Designing a nanobody against a SiaC family protein

How can a binder grip a site that mixes acidic loops with exposed aromatic and aliphatic side chains? It must cover the greasy patches while leaving nearby charged and polar groups with partners or water. That is the problem posed by this SiaC family regulatory phosphoprotein domain-containing protein from Bacteroidota.

Target sequence: MDVINIQGTDDTPSVILDKASGKFEISGRSLPEDVNMFYEPILDWIDLYSEDPNDRTEFSFKLEYFNTASSKIILDILLKLEEIMEKGKEVVIKWHYHEDEEDMLEAGEEYADIVEIPFDYVLYND

Starting nanobody: EVQLQASGGGFVQPGGSLRLSCAASGADLSSYNAGWFRQAPGKEREFVSAITGGSSGRHYYADSVKGRFTISRDNSKNTVYLQMNSLRAEDTATYYCAWEEGFRPVGGKAYWGQGTQVTVSS

Predicted structure:
Amino acid sequence: MDVINIQGTDDTPSVILDKASGKFEISGRSLPEDVNMFYEPILDWIDLYSEDPNDRTEFSFKLEYFNTASSKIILDILLKLEEIMEKGKEVVIKWHYHEDEEDMLEAGEEYADIVEIPFDYVLYND
Amino acid sequence: EVQLQASGGGFVQPGGSLRLSCAASGADLSSYNAGWFRQAPGKEREFVSAITGGSSGRHYYADSVKGRFTISRDNSKNTVYLQMNSLRAEDTATYYCAWEEGFRPVGGKAYWGQGTQVTVSS
Repeated sequence: MDVINIQGTDDTPSVILDKASGKFEISGRSLPEDVNMFYEPILDWIDLYSEDPNDRTEFSFKLEYFNTASSKIILDILLKLEEIMEKGKEVVIKWHYHEDEEDMLEAGEEYADIVEIPFDYVLYND
Repeated sequence: EVQLQASGGGFVQPGGSLRLSCAASGADLSSYNAGWFRQAPGKEREFVSAITGGSSGRHYYADSVKGRFTISRDNSKNTVYLQMNSLRAEDTATYYCAWEEGFRPVGGKAYWGQGTQVTVSS
């Protein structure tokens, strides 16, 4: 599979999706003006990956800020990753949050209530 | 009905200062994240600054404005502010405020102001 390696900007996150190395990470800020255009190749990549996934997928969210449109796309990503678990492969979400930002931790807990994927909450220090 | 009133724009010389305000009415938005975005003619809208809800609120700035702009909020007035110092011609834009129920997986709401013009010219 081709590797996704998108460098982040002030408005868009960094994205690394690499099946061979087992690195799956979305980090930075997600504030794209056109959320569907930014995330379409990412969603397409995950769909292809789910056809022959690794035995264990650790998918990291390391977002310091995201808008409401991005919140919906994050759920779409999680639902696609859940399909991998339905095929008998292991998936864990690494949900990062800042020590003084309870809203981000609560967001991770809300996502975890919607999907069946186990979440590991990781403190992200500046 | 939630309404946003953005104000404080105007004409200023390079190196000058302006203070933008965005007051929300019609709901208590103290838990919302508040932010400023800007759009110059012919350009895409870009992020300027944001402040999260809650008592300690985190501040975020675009690299191009760090050290020059300061975001703050007053929840008792349901208002977010942007103090803009050391203004440059490149800061010329319509500035929009937004209040977003960010970090919500489902049903998050966002409210946008009409914008206020900032023009930096000698």

Every structure and every verdict on binding here comes from computation, not measurement. Residues are numbered sequentially along each chain, with no antibody numbering scheme. Each variant is made from, and compared with, the incumbent: the best design so far.

1. N33F changes a CDR1 asparagine that rests against target Y65. Is the variant predicted to bind at least as well as the incumbent? No, it falls far short. The phenylalanine still meets Y65, but binder T52 loses that contact, while binder R58 gains one with target D100. The ring may crowd its neighbors.

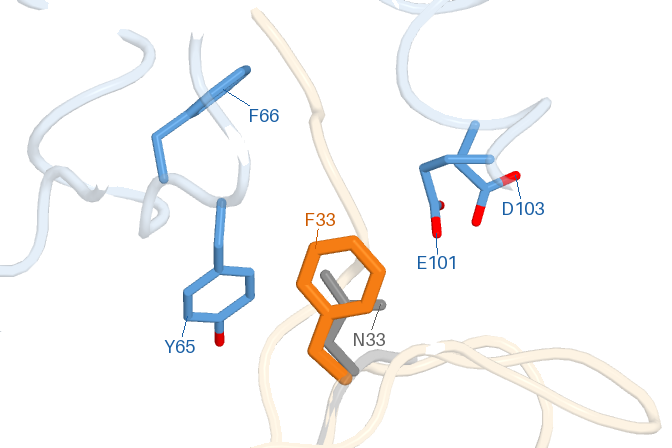
N33F near target Y65, F66, E101 and D103, with the old side chain gray, the new one orange and target residues blue. Here and below, any dashes link polar atoms that lie close in one sampled model; the discussion ignores those that don't recur across predictions.

2. K109H replaces a CDR3 lysine that only grazes target T68. How does it change predicted binding? It boosts it, and the variant becomes the incumbent. Histidine also just grazes T68, so the contacts do not explain the gain.

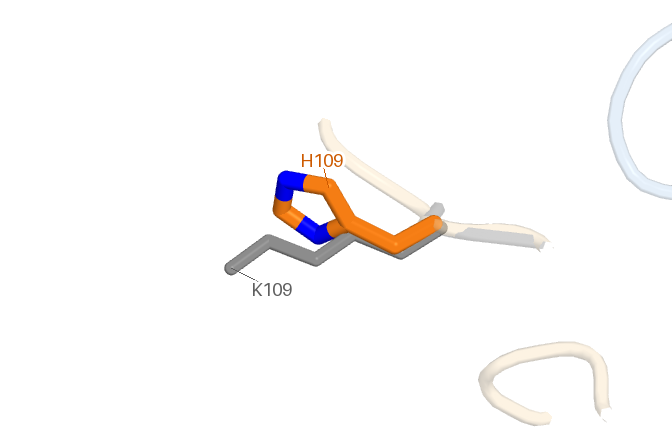
K109H, with no target residue close enough to be drawn.

3. S56N alters a CDR2 serine that brushes the target's acidic stretch from D100 to D103. Is predicted binding increased, decreased or unchanged? Essentially unchanged, and the incumbent stays. Asparagine makes no lasting contact, suggesting that this position contributes little.

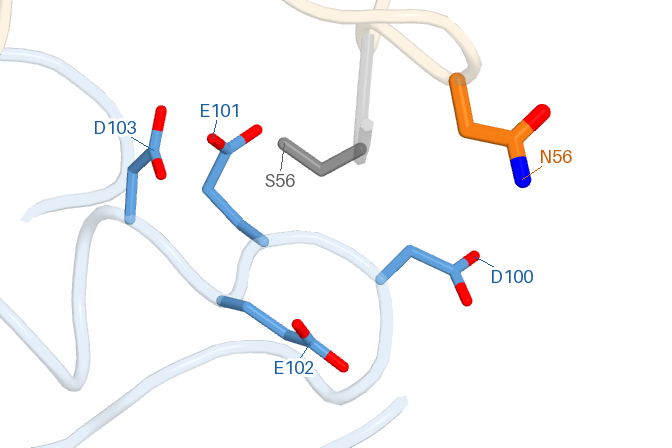
S56N beside target D100, E101, E102 and D103.

4. G102A/P105I/V106G edits CDR3, where G102 has no stable contact, P105 lies against target E110, Y111 and I114, and V106 skims target L75 and I114. Is modelled binding impaired? Yes, severely. No reliable bound arrangement emerges. Moving glycines and removing a proline could reshape the loop, but no single edit can be blamed.

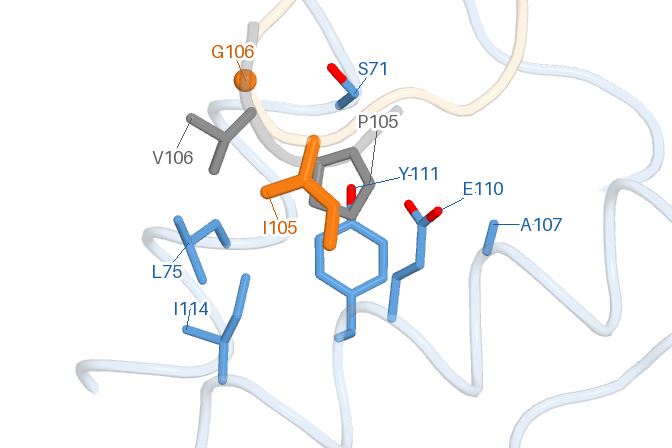
P105I and V106G near target S71, L75, Y111 and I114.

5. N33G removes the CDR1 side chain that touches target Y65. Would this be a step backward? Yes, predicted binding worsens greatly. The model cannot place the binder with confidence. Since phenylalanine also fares badly, asparagine's intermediate size or its polarity probably matters.

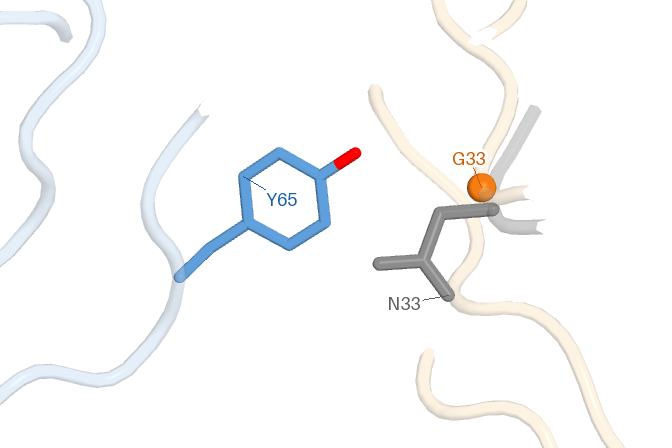
N33G beside target Y65.

6. T52L replaces a CDR2 threonine that contacts target Y65 and E101 and hydrogen-bonds to the latter. Would you expect the hold to loosen? Yes, it loosens in the prediction. Leucine keeps both contacts but has no hydroxyl for the carboxylate. Binder Y60 also loses its packing on target Y65 and its hydrogen bond to the target E64 backbone, perhaps through crowding.

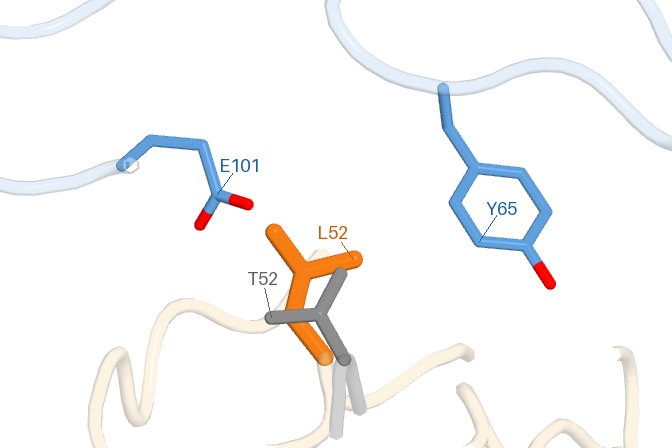
T52L with target Y65 and E101.

7. F103R/P105L/V106P changes the CDR3 phenylalanine nestled among target Y65, F66, E101, D103 and M104, along with the proline and valine facing the helix that carries target I114. Does the variant at least match the incumbent's predicted binding? No, it falls well below. No dependable complex is found. Arginine may suit the acids but not their greasy neighbors, though the relocated proline could equally be responsible.

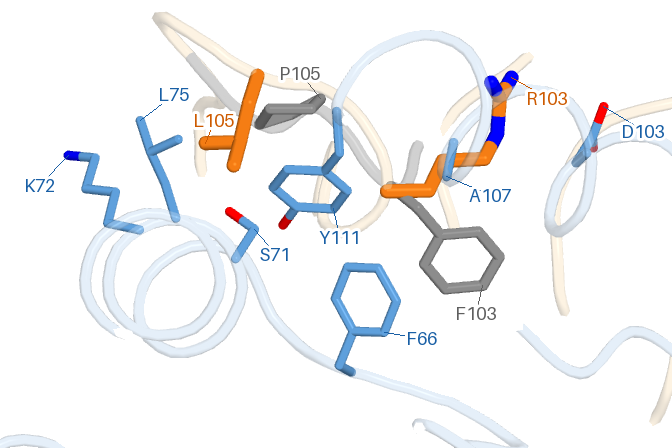
F103R and P105L near target F66, L75, D103 and Y111.

8. T52Y puts an aromatic ring in place of the CDR2 threonine that touches target Y65 and bonds to target E101. What happens to computed binding? It erodes sharply. Tyrosine touches both residues but hydrogen-bonds to the target E64 backbone instead. Binder Y60 loses its own bond there, and binder Y61 its backbone bond to target R29. As with leucine, the side chain seems too large.

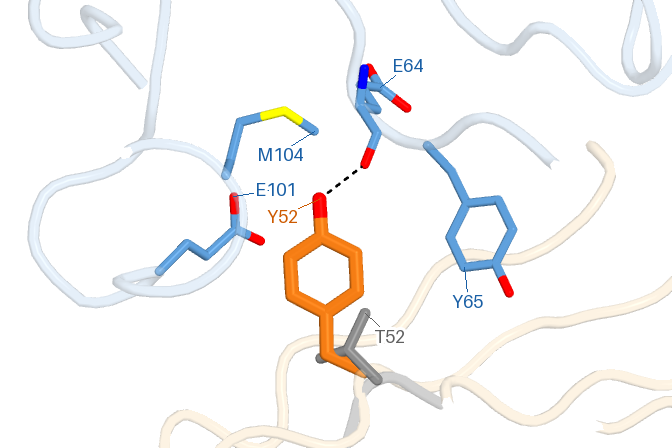
T52Y among target E64, Y65, E101 and M104.

9. F103W enlarges the CDR3 ring that sits against target Y65, F66, E101, D103 and M104. Does predicted binding rise, fall or stay level? It rises, and this variant is the new incumbent. Tryptophan keeps those contacts and adds a hydrogen bond to the target F66 backbone. Its broad ring and NH group plausibly suit a partly greasy, partly polar hollow.

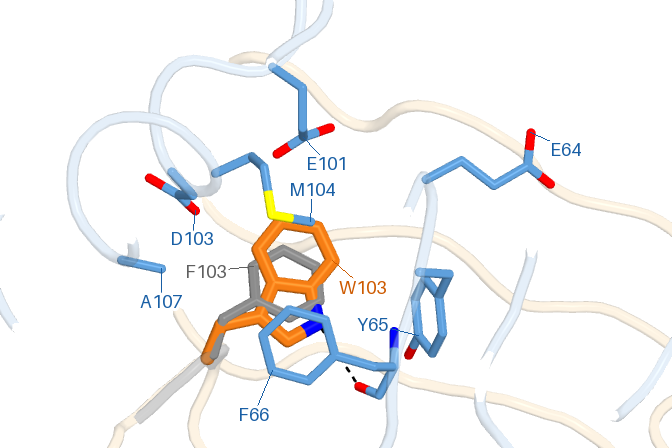
F103W among target Y65, F66, E101, D103 and M104.

10. A50D introduces a charge at a CDR2 alanine that lies against target Y65. Does predicted binding suffer? Yes, badly. The binder has no trustworthy placement. Burying a carboxylate against an aromatic ring, near an acidic loop, is probably costly.

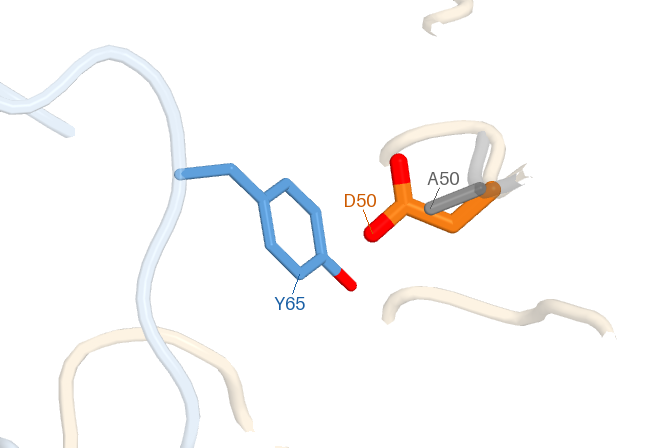
A50D beside target Y65, with the variant laid onto the earlier design's pose.

11. P105W swaps the CDR3 proline touching target E110, Y111 and I114 for tryptophan. Would that set the binder back? Yes, a long way in the prediction. No convincing complex forms in the model, perhaps because the ring is too bulky to fit beside this helix.

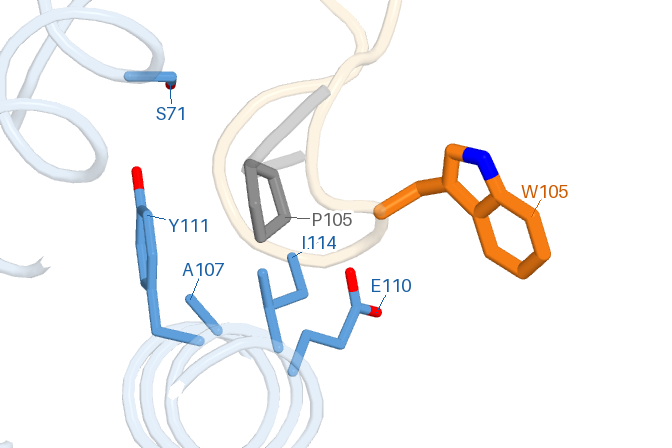
P105W near target E110, Y111 and I114, with the variant laid onto the earlier design's pose.

12. N33A/S56N/P105F edits all three CDRs: N33 touches target Y65, S56 brushes target D100, and P105 meets target E110, Y111 and I114. Should the hold weaken? Yes, the computed hold is far weaker. The binder's position becomes uncertain. S56N was neutral alone, so suspicion falls on the other edits, which resemble N33G and P105W.

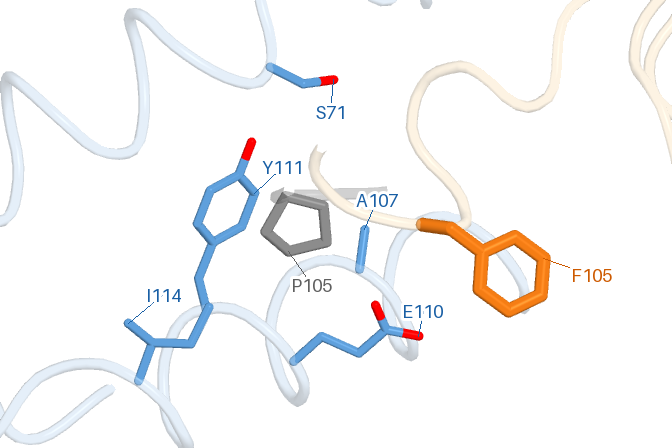
P105F near target E110, Y111 and I114, with the variant laid onto the earlier design's pose.

13. R58L replaces a CDR2 arginine that lies along target H98, D100 and E101, hydrogen-bonding to H98 and forming a salt bridge with D100. Is the variant predicted to equal or beat the incumbent? No, it trails by a wide margin. Leucine still touches D100 and E101 but makes neither polar interaction. Binder T52 loses hold of target E101, and binder K66 now sits near the like-charged target R29. In this setting, the acidic loop seems left short of polar partners.

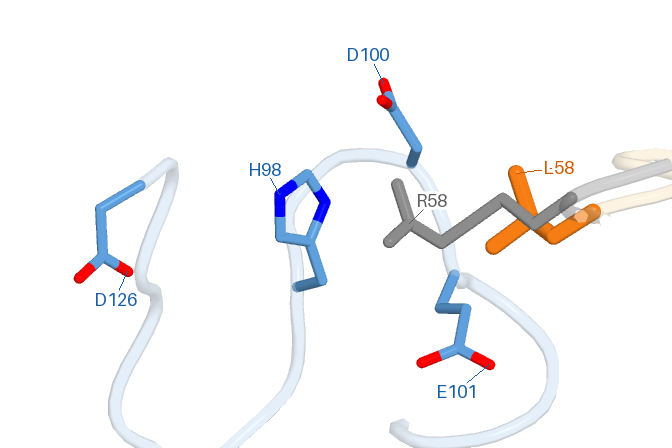
R58L with target H98, D100, E101 and D126.

14. T52S/R58L/P105T changes the threonine on target Y65 and E101, the arginine bridging to target D100, and the proline against target E110, Y111 and I114. How does predicted binding respond? It improves, and the variant takes over as incumbent. S52 keeps the hydrogen bond to target E101, L58 rests on target D100 and E101, and T105 only skims target S71. Binder Y60 gains a hydrogen bond to target E101, and the binder G102 backbone gains one to target T68. These come despite binder K66 nearing target R29 and the loss of binder W103's bond to target F66, binder R104's salt bridge to target E110 and binder D63's packing on target D10. The serine, the threonine or both apparently offset R58L, perhaps by letting the loops resettle.

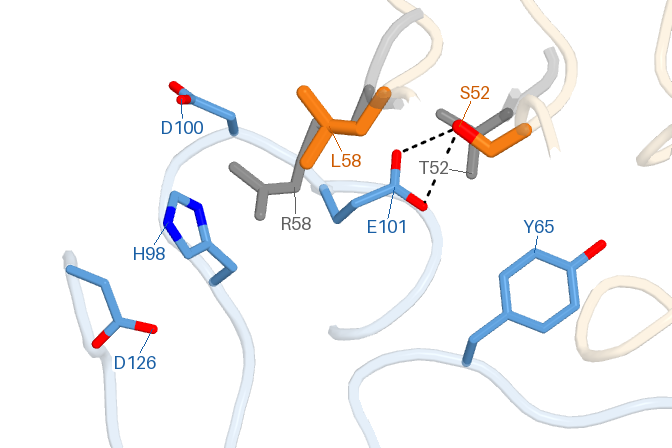
R58L and T52S near target Y65, H98, D100 and E101.

15. A110F enlarges a CDR3 alanine in marginal contact with target T68. Is modelled binding stronger, weaker or the same? Much weaker. No credible docking remains. The ring may clash with the target or disturb the base of CDR3.

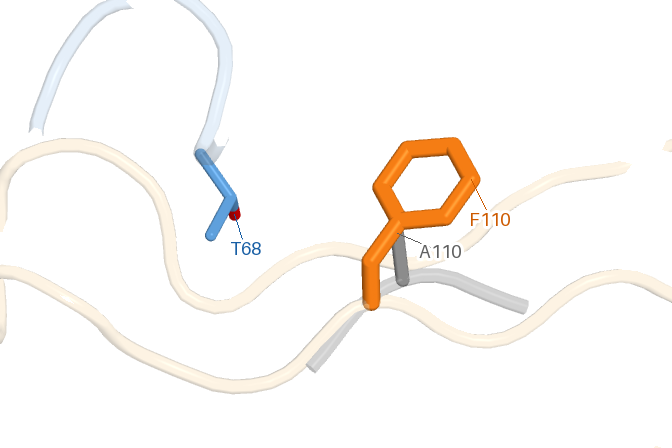
A110F beside target T68.

16. G102L adds a side chain to the CDR3 glycine whose backbone hydrogen-bonds to target T68. Is predicted binding harmed? Yes, heavily. The model settles on no clear binding mode. Glycine probably permits a close approach or a backbone shape that leucine cannot.

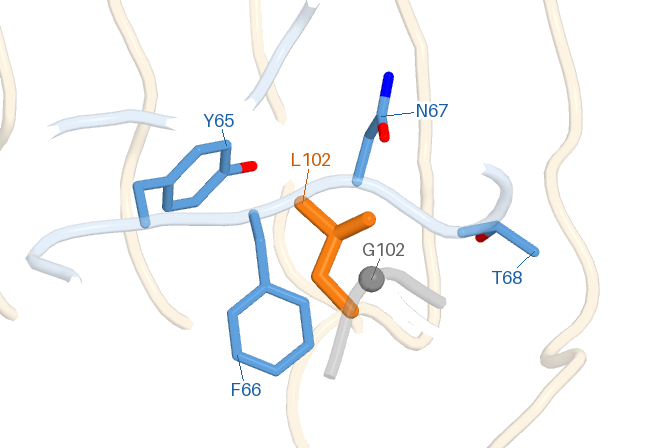
G102L near target Y65, F66, N67 and T68.

The best design overall is variant 14, which carries T52S/R58L/F103W/P105T/K109H. It is predicted to bind far better than the starting nanobody, with a confidently modelled interface.

Final sequence: EVQLQASGGGFVQPGGSLRLSCAASGADLSSYNAGWFRQAPGKEREFVSAISGGSSGLHYYADSVKGRFTISRDNSKNTVYLQMNSLRAEDTATYYCAWEEGWRTVGGHAYWGQGTQVTVSS

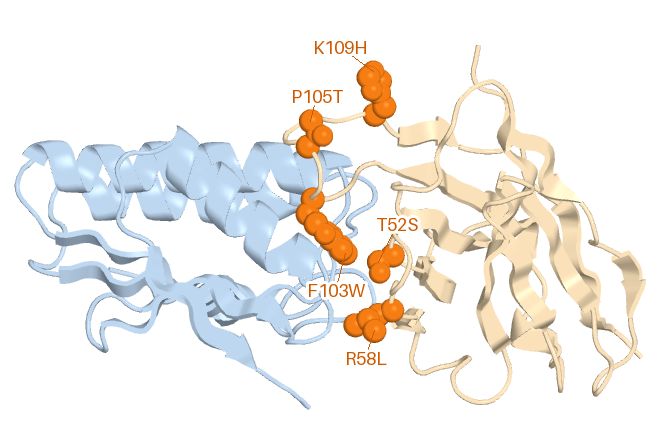
The final complex, with the target pale blue, the binder pale orange and side chains that differ from the start as orange spheres.

What, then, does this target want? The predictions favor a close fit around target Y65, supplied by binder N33, A50 and Y60, with tryptophan at binder 103 reaching on to target F66, M104 and A107. They favor a small hydroxyl side chain at binder 52 which, like Y60, can hydrogen-bond to target E101. Leucine at binder 58 is favored only in the company of T52S/P105T, so edits need judging in context.

In the final model, the backbone of binder E101, G102 and H109 bonds to target T68, and that of binder G107 to target S71. Binder V106 covers target L75 and Y111, and binder R104 pairs with target D103. Framework residues R45, F47, Y61 and D63 add backbone bonds to target E33, D11, R29 and D10 respectively, though no variant tests them.

The predictions favor keeping asparagine at binder 33, glycine at 102, alanine at 110 and histidine at 109, with proline or, in the final combination, threonine at 105. They argue against an acid at binder 50 and against bulky side chains at 33, 52, 102, 105 and 110.